Edits to a minibinder against a spore coat protein U domain

The target was a spore coat protein U domain-containing protein from Gammaproteobacteria.

Target sequence: MKIKQMSLGLLALTACAFTQAETATGSIEISLNVPKLCTISIPNKVVNLNPNGSASNTSYSVTCNTPYTITNKSANYNNFQSNVVHTVDKNVQLKTLITTTGPNNVNVPIQYATGPEFKGQSVDTFKLNVKLAEAVKATQLAGIYKDTYTIDVKY

Starting binder sequence: SNSYEQDKDDLLSLSFAREKLQLYKAHLKKDPDNEEIKKMIKKVEDYIKEILKRLDERKKQQQ

The two are predicted to dock like this:
């Protein structure tokens, strides 16, 4: 019985060659590129300081589809201190405190060259808290005092 | 003269600089080889010394 199957094994090799169906196969690669993108949404472009020295708050958001780092700067940062500067007399200024916290209360220190990293793939909210270091004195020079807070996102 | 107001301003600046120094030192402890933070620590320490020197010089002028 097995010898007959071994003889049929030679014929089976011939029969396998004749019973094998022919196939042709091709392929097409289907691809999509999603480029890295970060956007910053700043609903309130102005935050007003309270003359009594209490804090003012606002927020902005960063939406990235990739990990990113964030830094922030005060235009009138000097000697480890942020300031608002009188628009007419540049020698007159008031010290400010700027605090920025991101997701999970991660601090983004003002004027650091390197900022914290965030995972992205979310709409991340950053809270900006600004205040004068001291209440405005009655003798303070009248006028407009300004600073500019700049946000940089690297990805 | 104007010494009282200059001392108040310097004491406030000193307070902020010392707080910043503590922040930098805490960061360096977590990242001991960070040369940027080491440079910032040196800069804020030098600034603190400058403030303390100004305060001392004004006291000597009042004697």
């Amino acid at each position: 019985m097995k010898i007959k199957q071994m003889s049929l094994g030679l014929l089976a090799l011939t029969a396998c060659a004749f019973t094998q169906a022919e196939t042709a196969t091709g392929s097409i690669e289907i691809s999509l590129n999603v480029p890295k993108l970060c956007t910053i949404s700043i609903p309130n472009k102005v935050v007003n300081l309270n003359p009594n020295g209490s804090a003012s708050n606002t927020s902005y958001s960063v939406t990235c589809n990739t990990p990113y780092t964030i830094t922030n700067k005060s235009a009138n940062y000097n000697n480890f201190q942020s300031n608002v500067v009188h628009t007419v007399d540049k020698n007159v200024q008031l010290k400010t405190l700027i605090t920025t916290t991101g997701p999970n209360n991660v601090n983004v220190p003002i004027q650091y060259a390197t900022g914290p990293e965030f995972k992205g793939q979310s709409v991340d909210t950053f809270k900006l808290n600004v205040k004068l270091a001291e209440a405005v004195k009655a003798t303070q020079l009248a006028g407009i005092y300004k600073d500019t807070y700049t946000i940089d996102v690297k990805y | 003269s104007n010494s009282y107001e200059q001392d108040k301003d310097d004491l406030l600046s000193l307070s902020f600089a010392r707080e910043k120094l503590q922040l930098y030192k805490a960061h360096l402890k977590k990242d001991p080889d960070n040369e940027e933070i080491k440079k910032m620590i040196k800069k804020v320490e030098d600034y603190i010394k400058e403030i303390l020197k100004r305060l001392d010089e004004r006291k000597k002028q009042q004697q």

All structures and outcomes described here came from predictions of the interface, and no affinity was measured.

The first round tested Y47M, in the binder's second helix, which was predicted to be strongly detrimental to binding relative to the starting design. Y47 had rested against target loop residues N79 and F80, and with methionine in its place no reliable binding arrangement emerged. A flexible chain may be a poor substitute here for tyrosine's flat ring and hydroxyl. Y47 was retained.

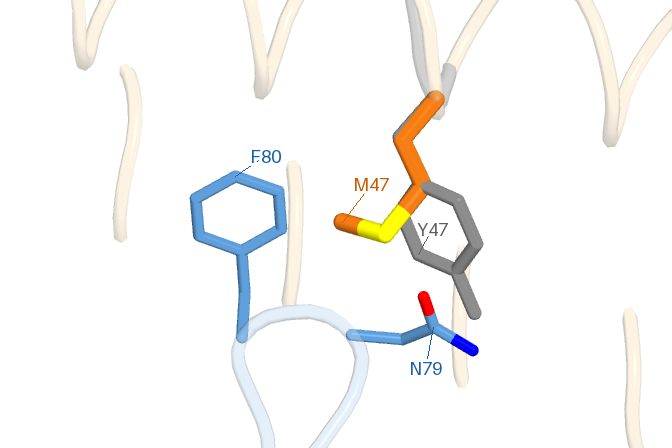
Y47M overlaid on the earlier design's pose near target N79 and F80, with the old side chain in gray, the new one in orange and target residues in blue. The close-ups each come from a single predicted structure, whose polar contacts are dashed; the text goes by what most predictions agree on, which may be fewer bonds.

In round 2, the binder with I37A, also in the second helix, was expected to bind much more avidly than the starting design. I37 had lain against target Y112, whereas A37 only grazed it and the neighboring binder residue E36 gained contact with that ring. Removing the branched side chain may have let this part of the helix settle more favorably against the target loop. This variant became the best design so far.

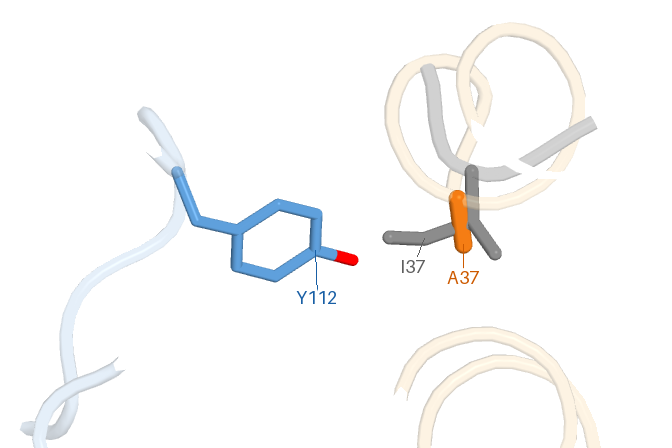
I37A beside target Y112.

Round 3 introduced L23F in the first helix, and the prediction was for stronger binding. L23 had contacted target P109, while F23 reached both P109 and Y112. Aromatic rings pack well against proline and tyrosine, and the wider coverage plausibly outweighed the loss of a contact between binder M40 and target F80. L23F was carried forward alongside I37A.

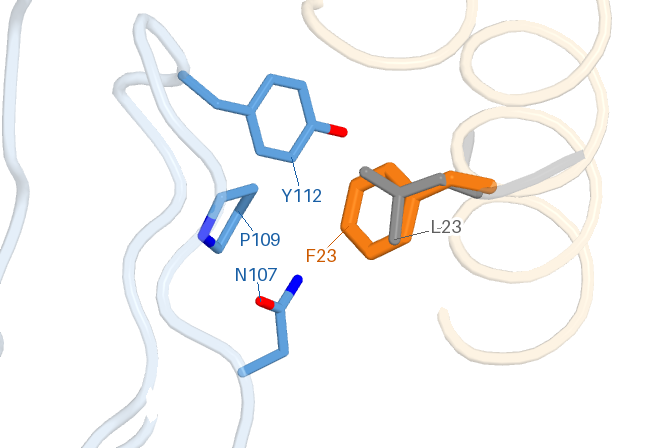
L23F with target N107, P109 and Y112.

Following Y47N in round 4, the binder was predicted to bind far less tightly than the best design so far. The tyrosine's contacts with target N79 and F80 gave way to an uncertain placement of the binder. Asparagine is polar but short, so together with the methionine result this suggested that neither polarity nor a hydrophobic chain alone could replace the ring. The edit was dropped.

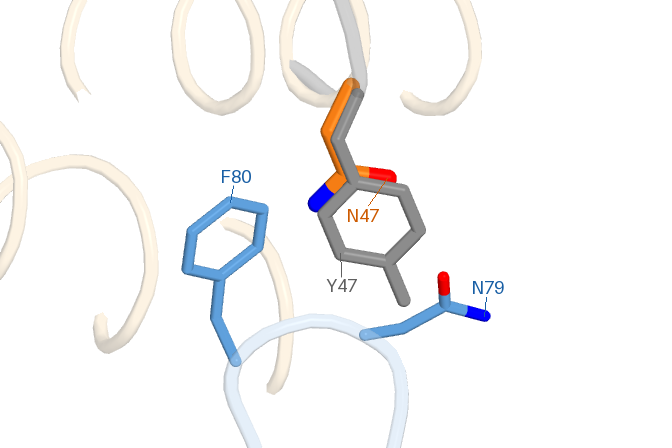
Y47N overlaid on the earlier design's pose near target N79 and F80.

In round 5, E36G sharply weakened predicted binding. Near the start of the second helix, E36 had packed against target Y112 and A113 and formed hydrogen bonds with T114 and with the backbone of A113 and T114. The glycine variant could not be positioned with confidence. Glycine has no side chain to make these contacts and also tends to loosen helices, either of which could have contributed. E36 stayed.

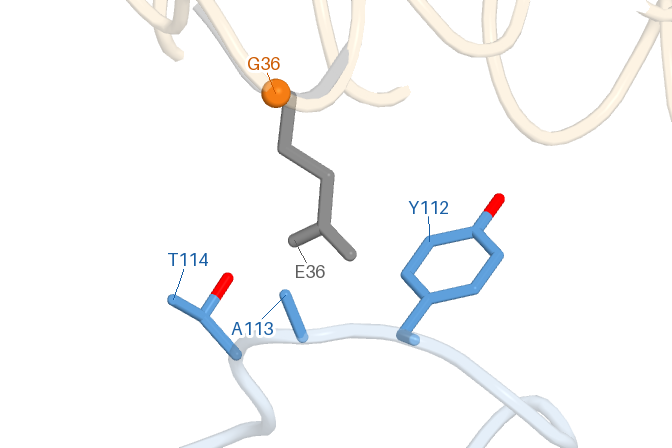
E36G with target Y112, A113 and T114.

Calculations in round 6 indicated that K25Q was roughly neutral toward complex formation. Neither lysine nor glutamine at this first-helix position made lasting contact with the target, which probably explained why removing the charge mattered so little. The best design so far was unchanged.

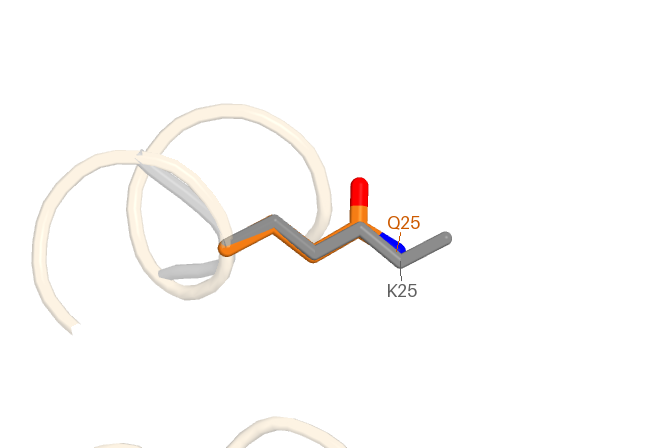
K25Q, with no target residue close enough to be drawn.

Round 7 combined two first-helix edits, F16L+K20Y, which were predicted to be detrimental to binding. L16 kept the phenylalanine's contacts with target L97 and A133 but exchanged Q81 for K95. K20 had only brushed target Y77, F80 and I110, whereas Y20 packed against these and L97 and hydrogen-bonded to S82 and the backbone of I98. Binder S13, E19 and F23 also gained contacts, with target K95, L97 and T99 respectively. However, F23 left P109 and Y112, and binder H27 lost its hydrogen bond to Y112. The new contacts may have come at the expense of a more valuable grip around Y112, although the two edits could not be judged separately. Neither was kept.

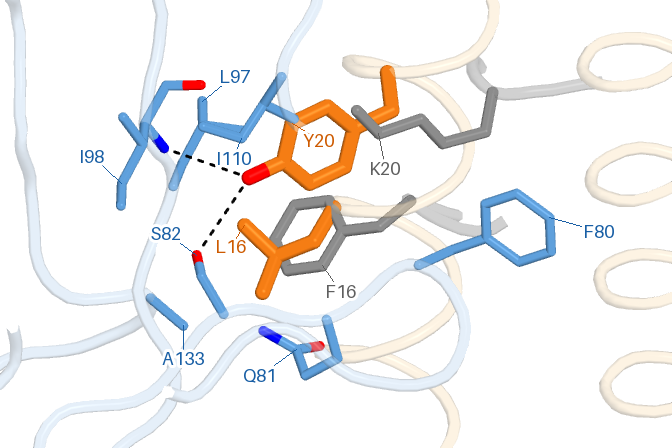
F16L+K20Y with target F80, Q81, S82, L97, I98, I110 and A133.

In round 8, the binder with F23M+A37S, an edit in each helix, was expected to bind much less avidly than the best design so far. F23 had covered target P109 and Y112, and A37 had lightly touched Y112, but the variant yielded no dependable model of the complex. Losing the aromatic ring or placing a polar hydroxyl near Y112 could each have been responsible. Both edits were discarded.

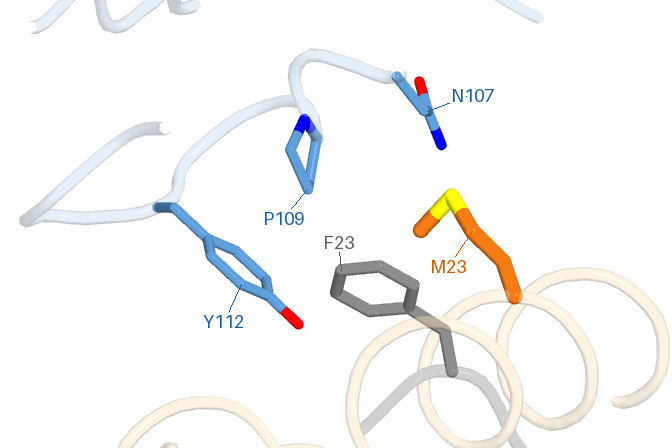
F23M with target N107, P109 and Y112.

Round 9 made M40L+V44A in the second helix, which strengthened modelled binding. L40 contacted target Y112 as the methionine had, and A44 contacted target F80 as the valine had. Elsewhere, binder F16 gained contact with target K95, and binder K20 now packed against F80. More compact side chains, both well suited to a helix, may have allowed a closer fit around the target's aromatic rings, though neither edit could be credited alone. The pair joined I37A and L23F in the best design so far.

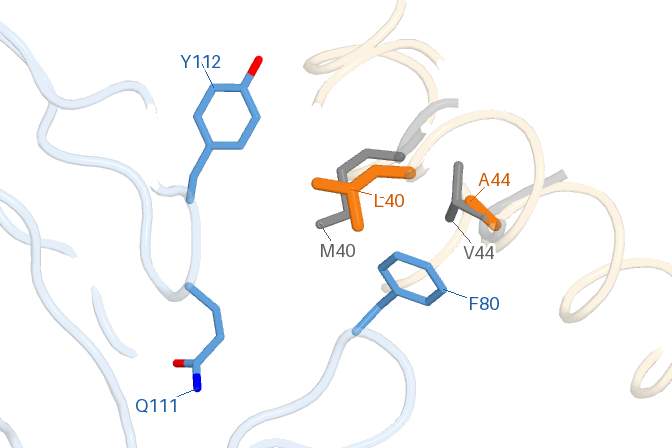
M40L+V44A with target F80, Q111 and Y112.

Following A44K in round 10, the binder was predicted to hold the target far less tightly. Alanine had sat against target F80, and with lysine there the binder had no well-defined position on the target. A site that had accommodated valine and alanine probably offered too little room, or too nonpolar a setting, for a long charged side chain. A44 was retained.

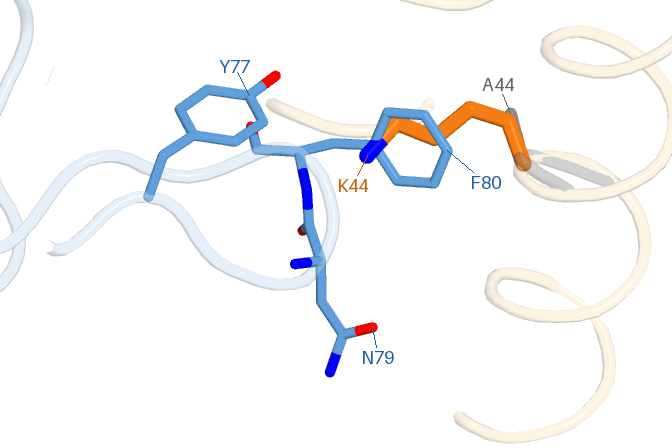
A44K overlaid on the earlier design's pose near target Y77, N79 and F80.

In round 11, L40W greatly weakened predicted binding. Leucine had packed against target Y112, whereas tryptophan contacted F80 instead, and binder L12, in the first helix, lost its contact with target K95. The bulky ring system may have displaced the binder from a site that accepted the slimmer methionine and leucine. The edit was not adopted.

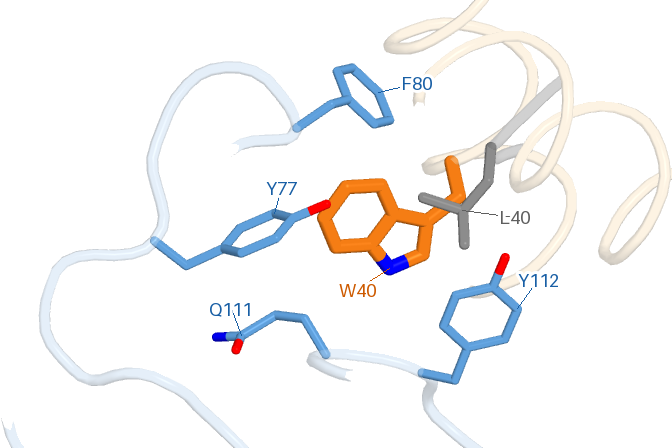
L40W with target Y77, F80, Q111 and Y112.

Calculations in round 12 indicated that E36V strongly disfavored complex formation. Valine preserved the packing against target Y112 and A113 but made none of the glutamate's hydrogen bonds to T114 or the loop backbone. This suggested that the polar bonds were an important part of what E36 supplied and that packing alone was insufficient. The glutamate stayed.

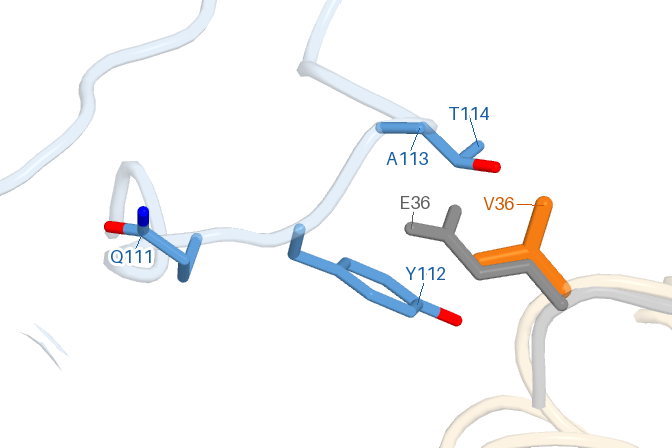
E36V with target Q111, Y112, A113 and T114.

In round 13, F16M was predicted to be about neutral for binding relative to the best design so far. Methionine kept the contacts with target Q81, K95 and L97 and lost the one with A133, which binder L12 picked up. This patch, partly on the target's strands, appeared to accept a sizeable hydrophobic side chain whether or not it was aromatic. With no clear gain, F16 was kept.

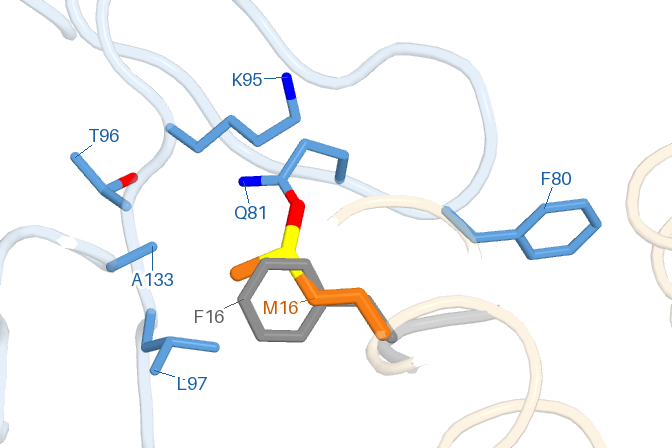
F16M with target F80, Q81, K95, T96, L97 and A133.

In round 14, the binder with E36N was expected to bind less avidly than the best design so far. Asparagine only skimmed target Y112 and A113 and formed none of the earlier hydrogen bonds. Being shorter and uncharged, it probably could not engage the loop as the carboxylate had. The contacts did not explain why the penalty was smaller than with valine. The edit was rejected.

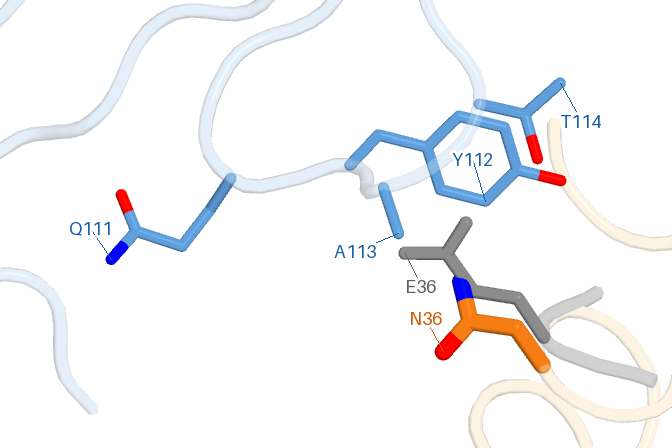
E36N with target Q111, Y112, A113 and T114.

Round 15 tested K20V+E36F, which markedly weakened computed binding. K20 had lain against target F80 and E36 had been bonded to the loop at A113 and T114, and no convincing complex was obtained without them. Phenylalanine cannot reproduce the glutamate's hydrogen bonds, which fitted the earlier results at position 36, but the shorter side chain at position 20 may also have contributed. Neither edit was carried forward.

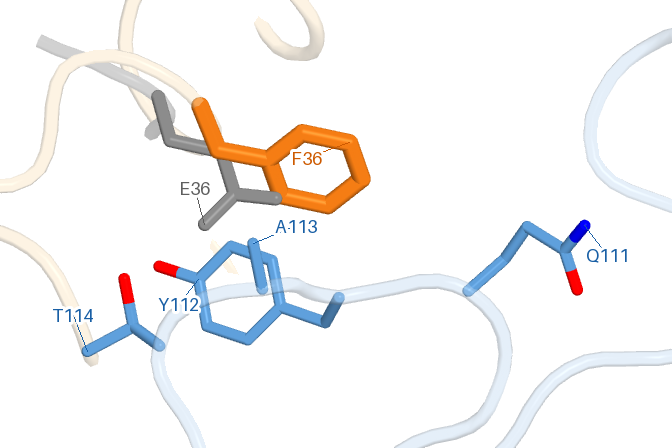
E36F overlaid on the earlier design's pose near target Q111, Y112, A113 and T114.

Following E36K+Y47F in round 16, the binder was predicted to bind much less tightly. Its placement became uncertain, so the former contacts of E36 with target Y112, A113 and T114, and of Y47 with N79 and F80, could not be followed. Lysine reversed the charge and replaced a hydrogen-bond acceptor with a donor. Since that alone might have explained the result, the value of the Y47 hydroxyl remained unresolved. Both original residues stayed.

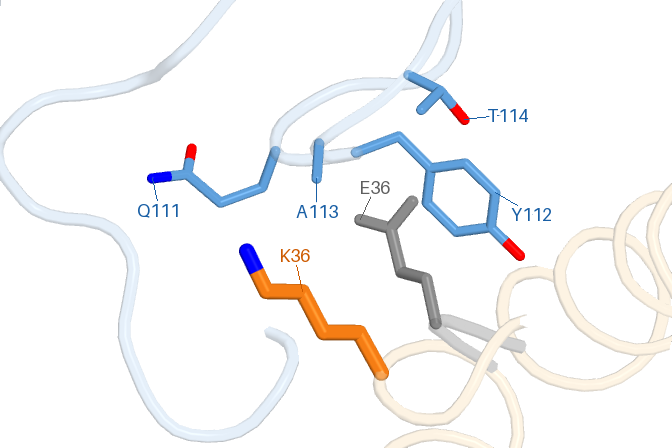
E36K with target Q111, Y112, A113 and T114.

In round 17, Y24F+E36Q substantially weakened predicted binding. F24, in the first helix, contacted target F80 and Y112 just as the tyrosine had. Q36 still packed against target Y112 and A113 but lacked the hydrogen bonds, despite having glutamate's length. This pointed to a need for the carboxylate itself, although a cost from removing the Y24 hydroxyl could not be excluded. The pair was discarded.

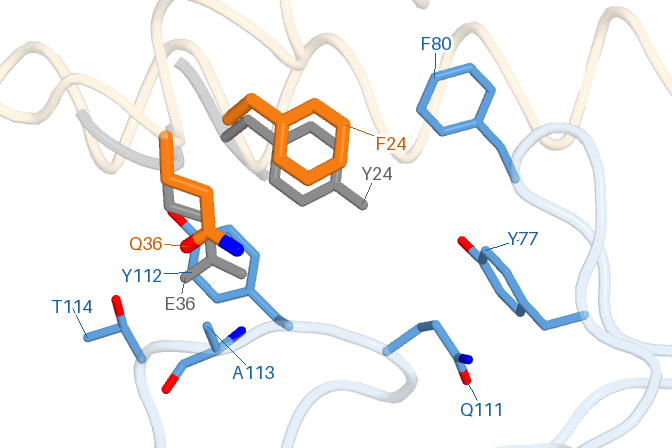
Y24F+E36Q with target Y77, F80, Q111, Y112, A113 and T114.

Calculations in round 18 indicated that Y24A strongly disfavored complex formation. Y24 had bridged target F80 and Y112, and the alanine variant had no trustworthy bound position. A methyl group was probably too small to span these aromatic residues on separate loops. Y24 was retained.

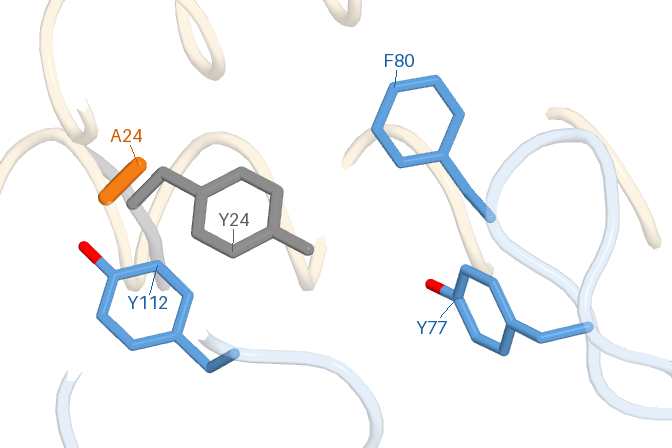
Y24A with target Y77, F80 and Y112.

The best design overall was the one from round 9, carrying L23F+I37A+M40L+V44A. It had a confidently modelled interface and was predicted to bind far better than the starting design.

Final binder sequence: SNSYEQDKDDLLSLSFAREKLQFYKAHLKKDPDNEEAKKLIKKAEDYIKEILKRLDERKKQQQ

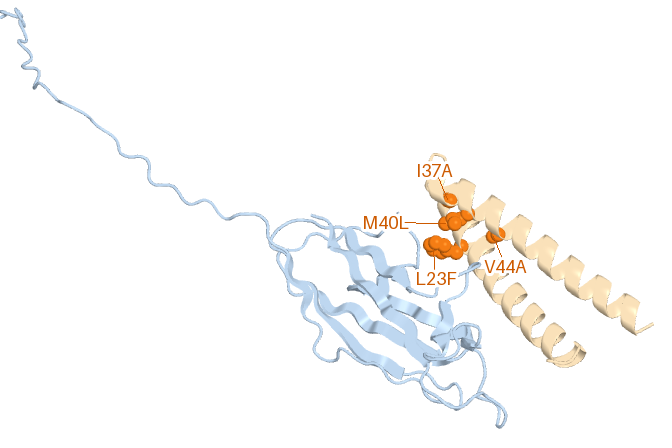
The final complex, with the target in pale blue, the binder in pale orange and side chains that differ from the start as orange spheres.

Overall, the predictions favored a binder fitted closely around target F80 and Y112. They favored aromatic side chains at binder positions 23, 24 and 47, with F23 against target P109 and Y112, Y24 between F80 and Y112, and Y47 against N79 and F80. Position 36 called for glutamate, hydrogen-bonded to the target loop at A113 and T114, and every variant that replaced it fared worse. Compact nonpolar residues suited the rest of this face, namely alanine at 37 and the combination of leucine at 40 with alanine at 44. Position 16 accepted phenylalanine or methionine. The final model also had salt bridges from binder E5, K8 and D9 to target K137, E134 and K95 respectively, and hydrogen bonds from binder H27 and N34 to target Y112 and T114, but these binder positions were never edited. The predictions argued against removing the rings at 24 or 47, placing tryptophan at 40 or lysine at 44, and adding contacts elsewhere at the expense of those around target Y112.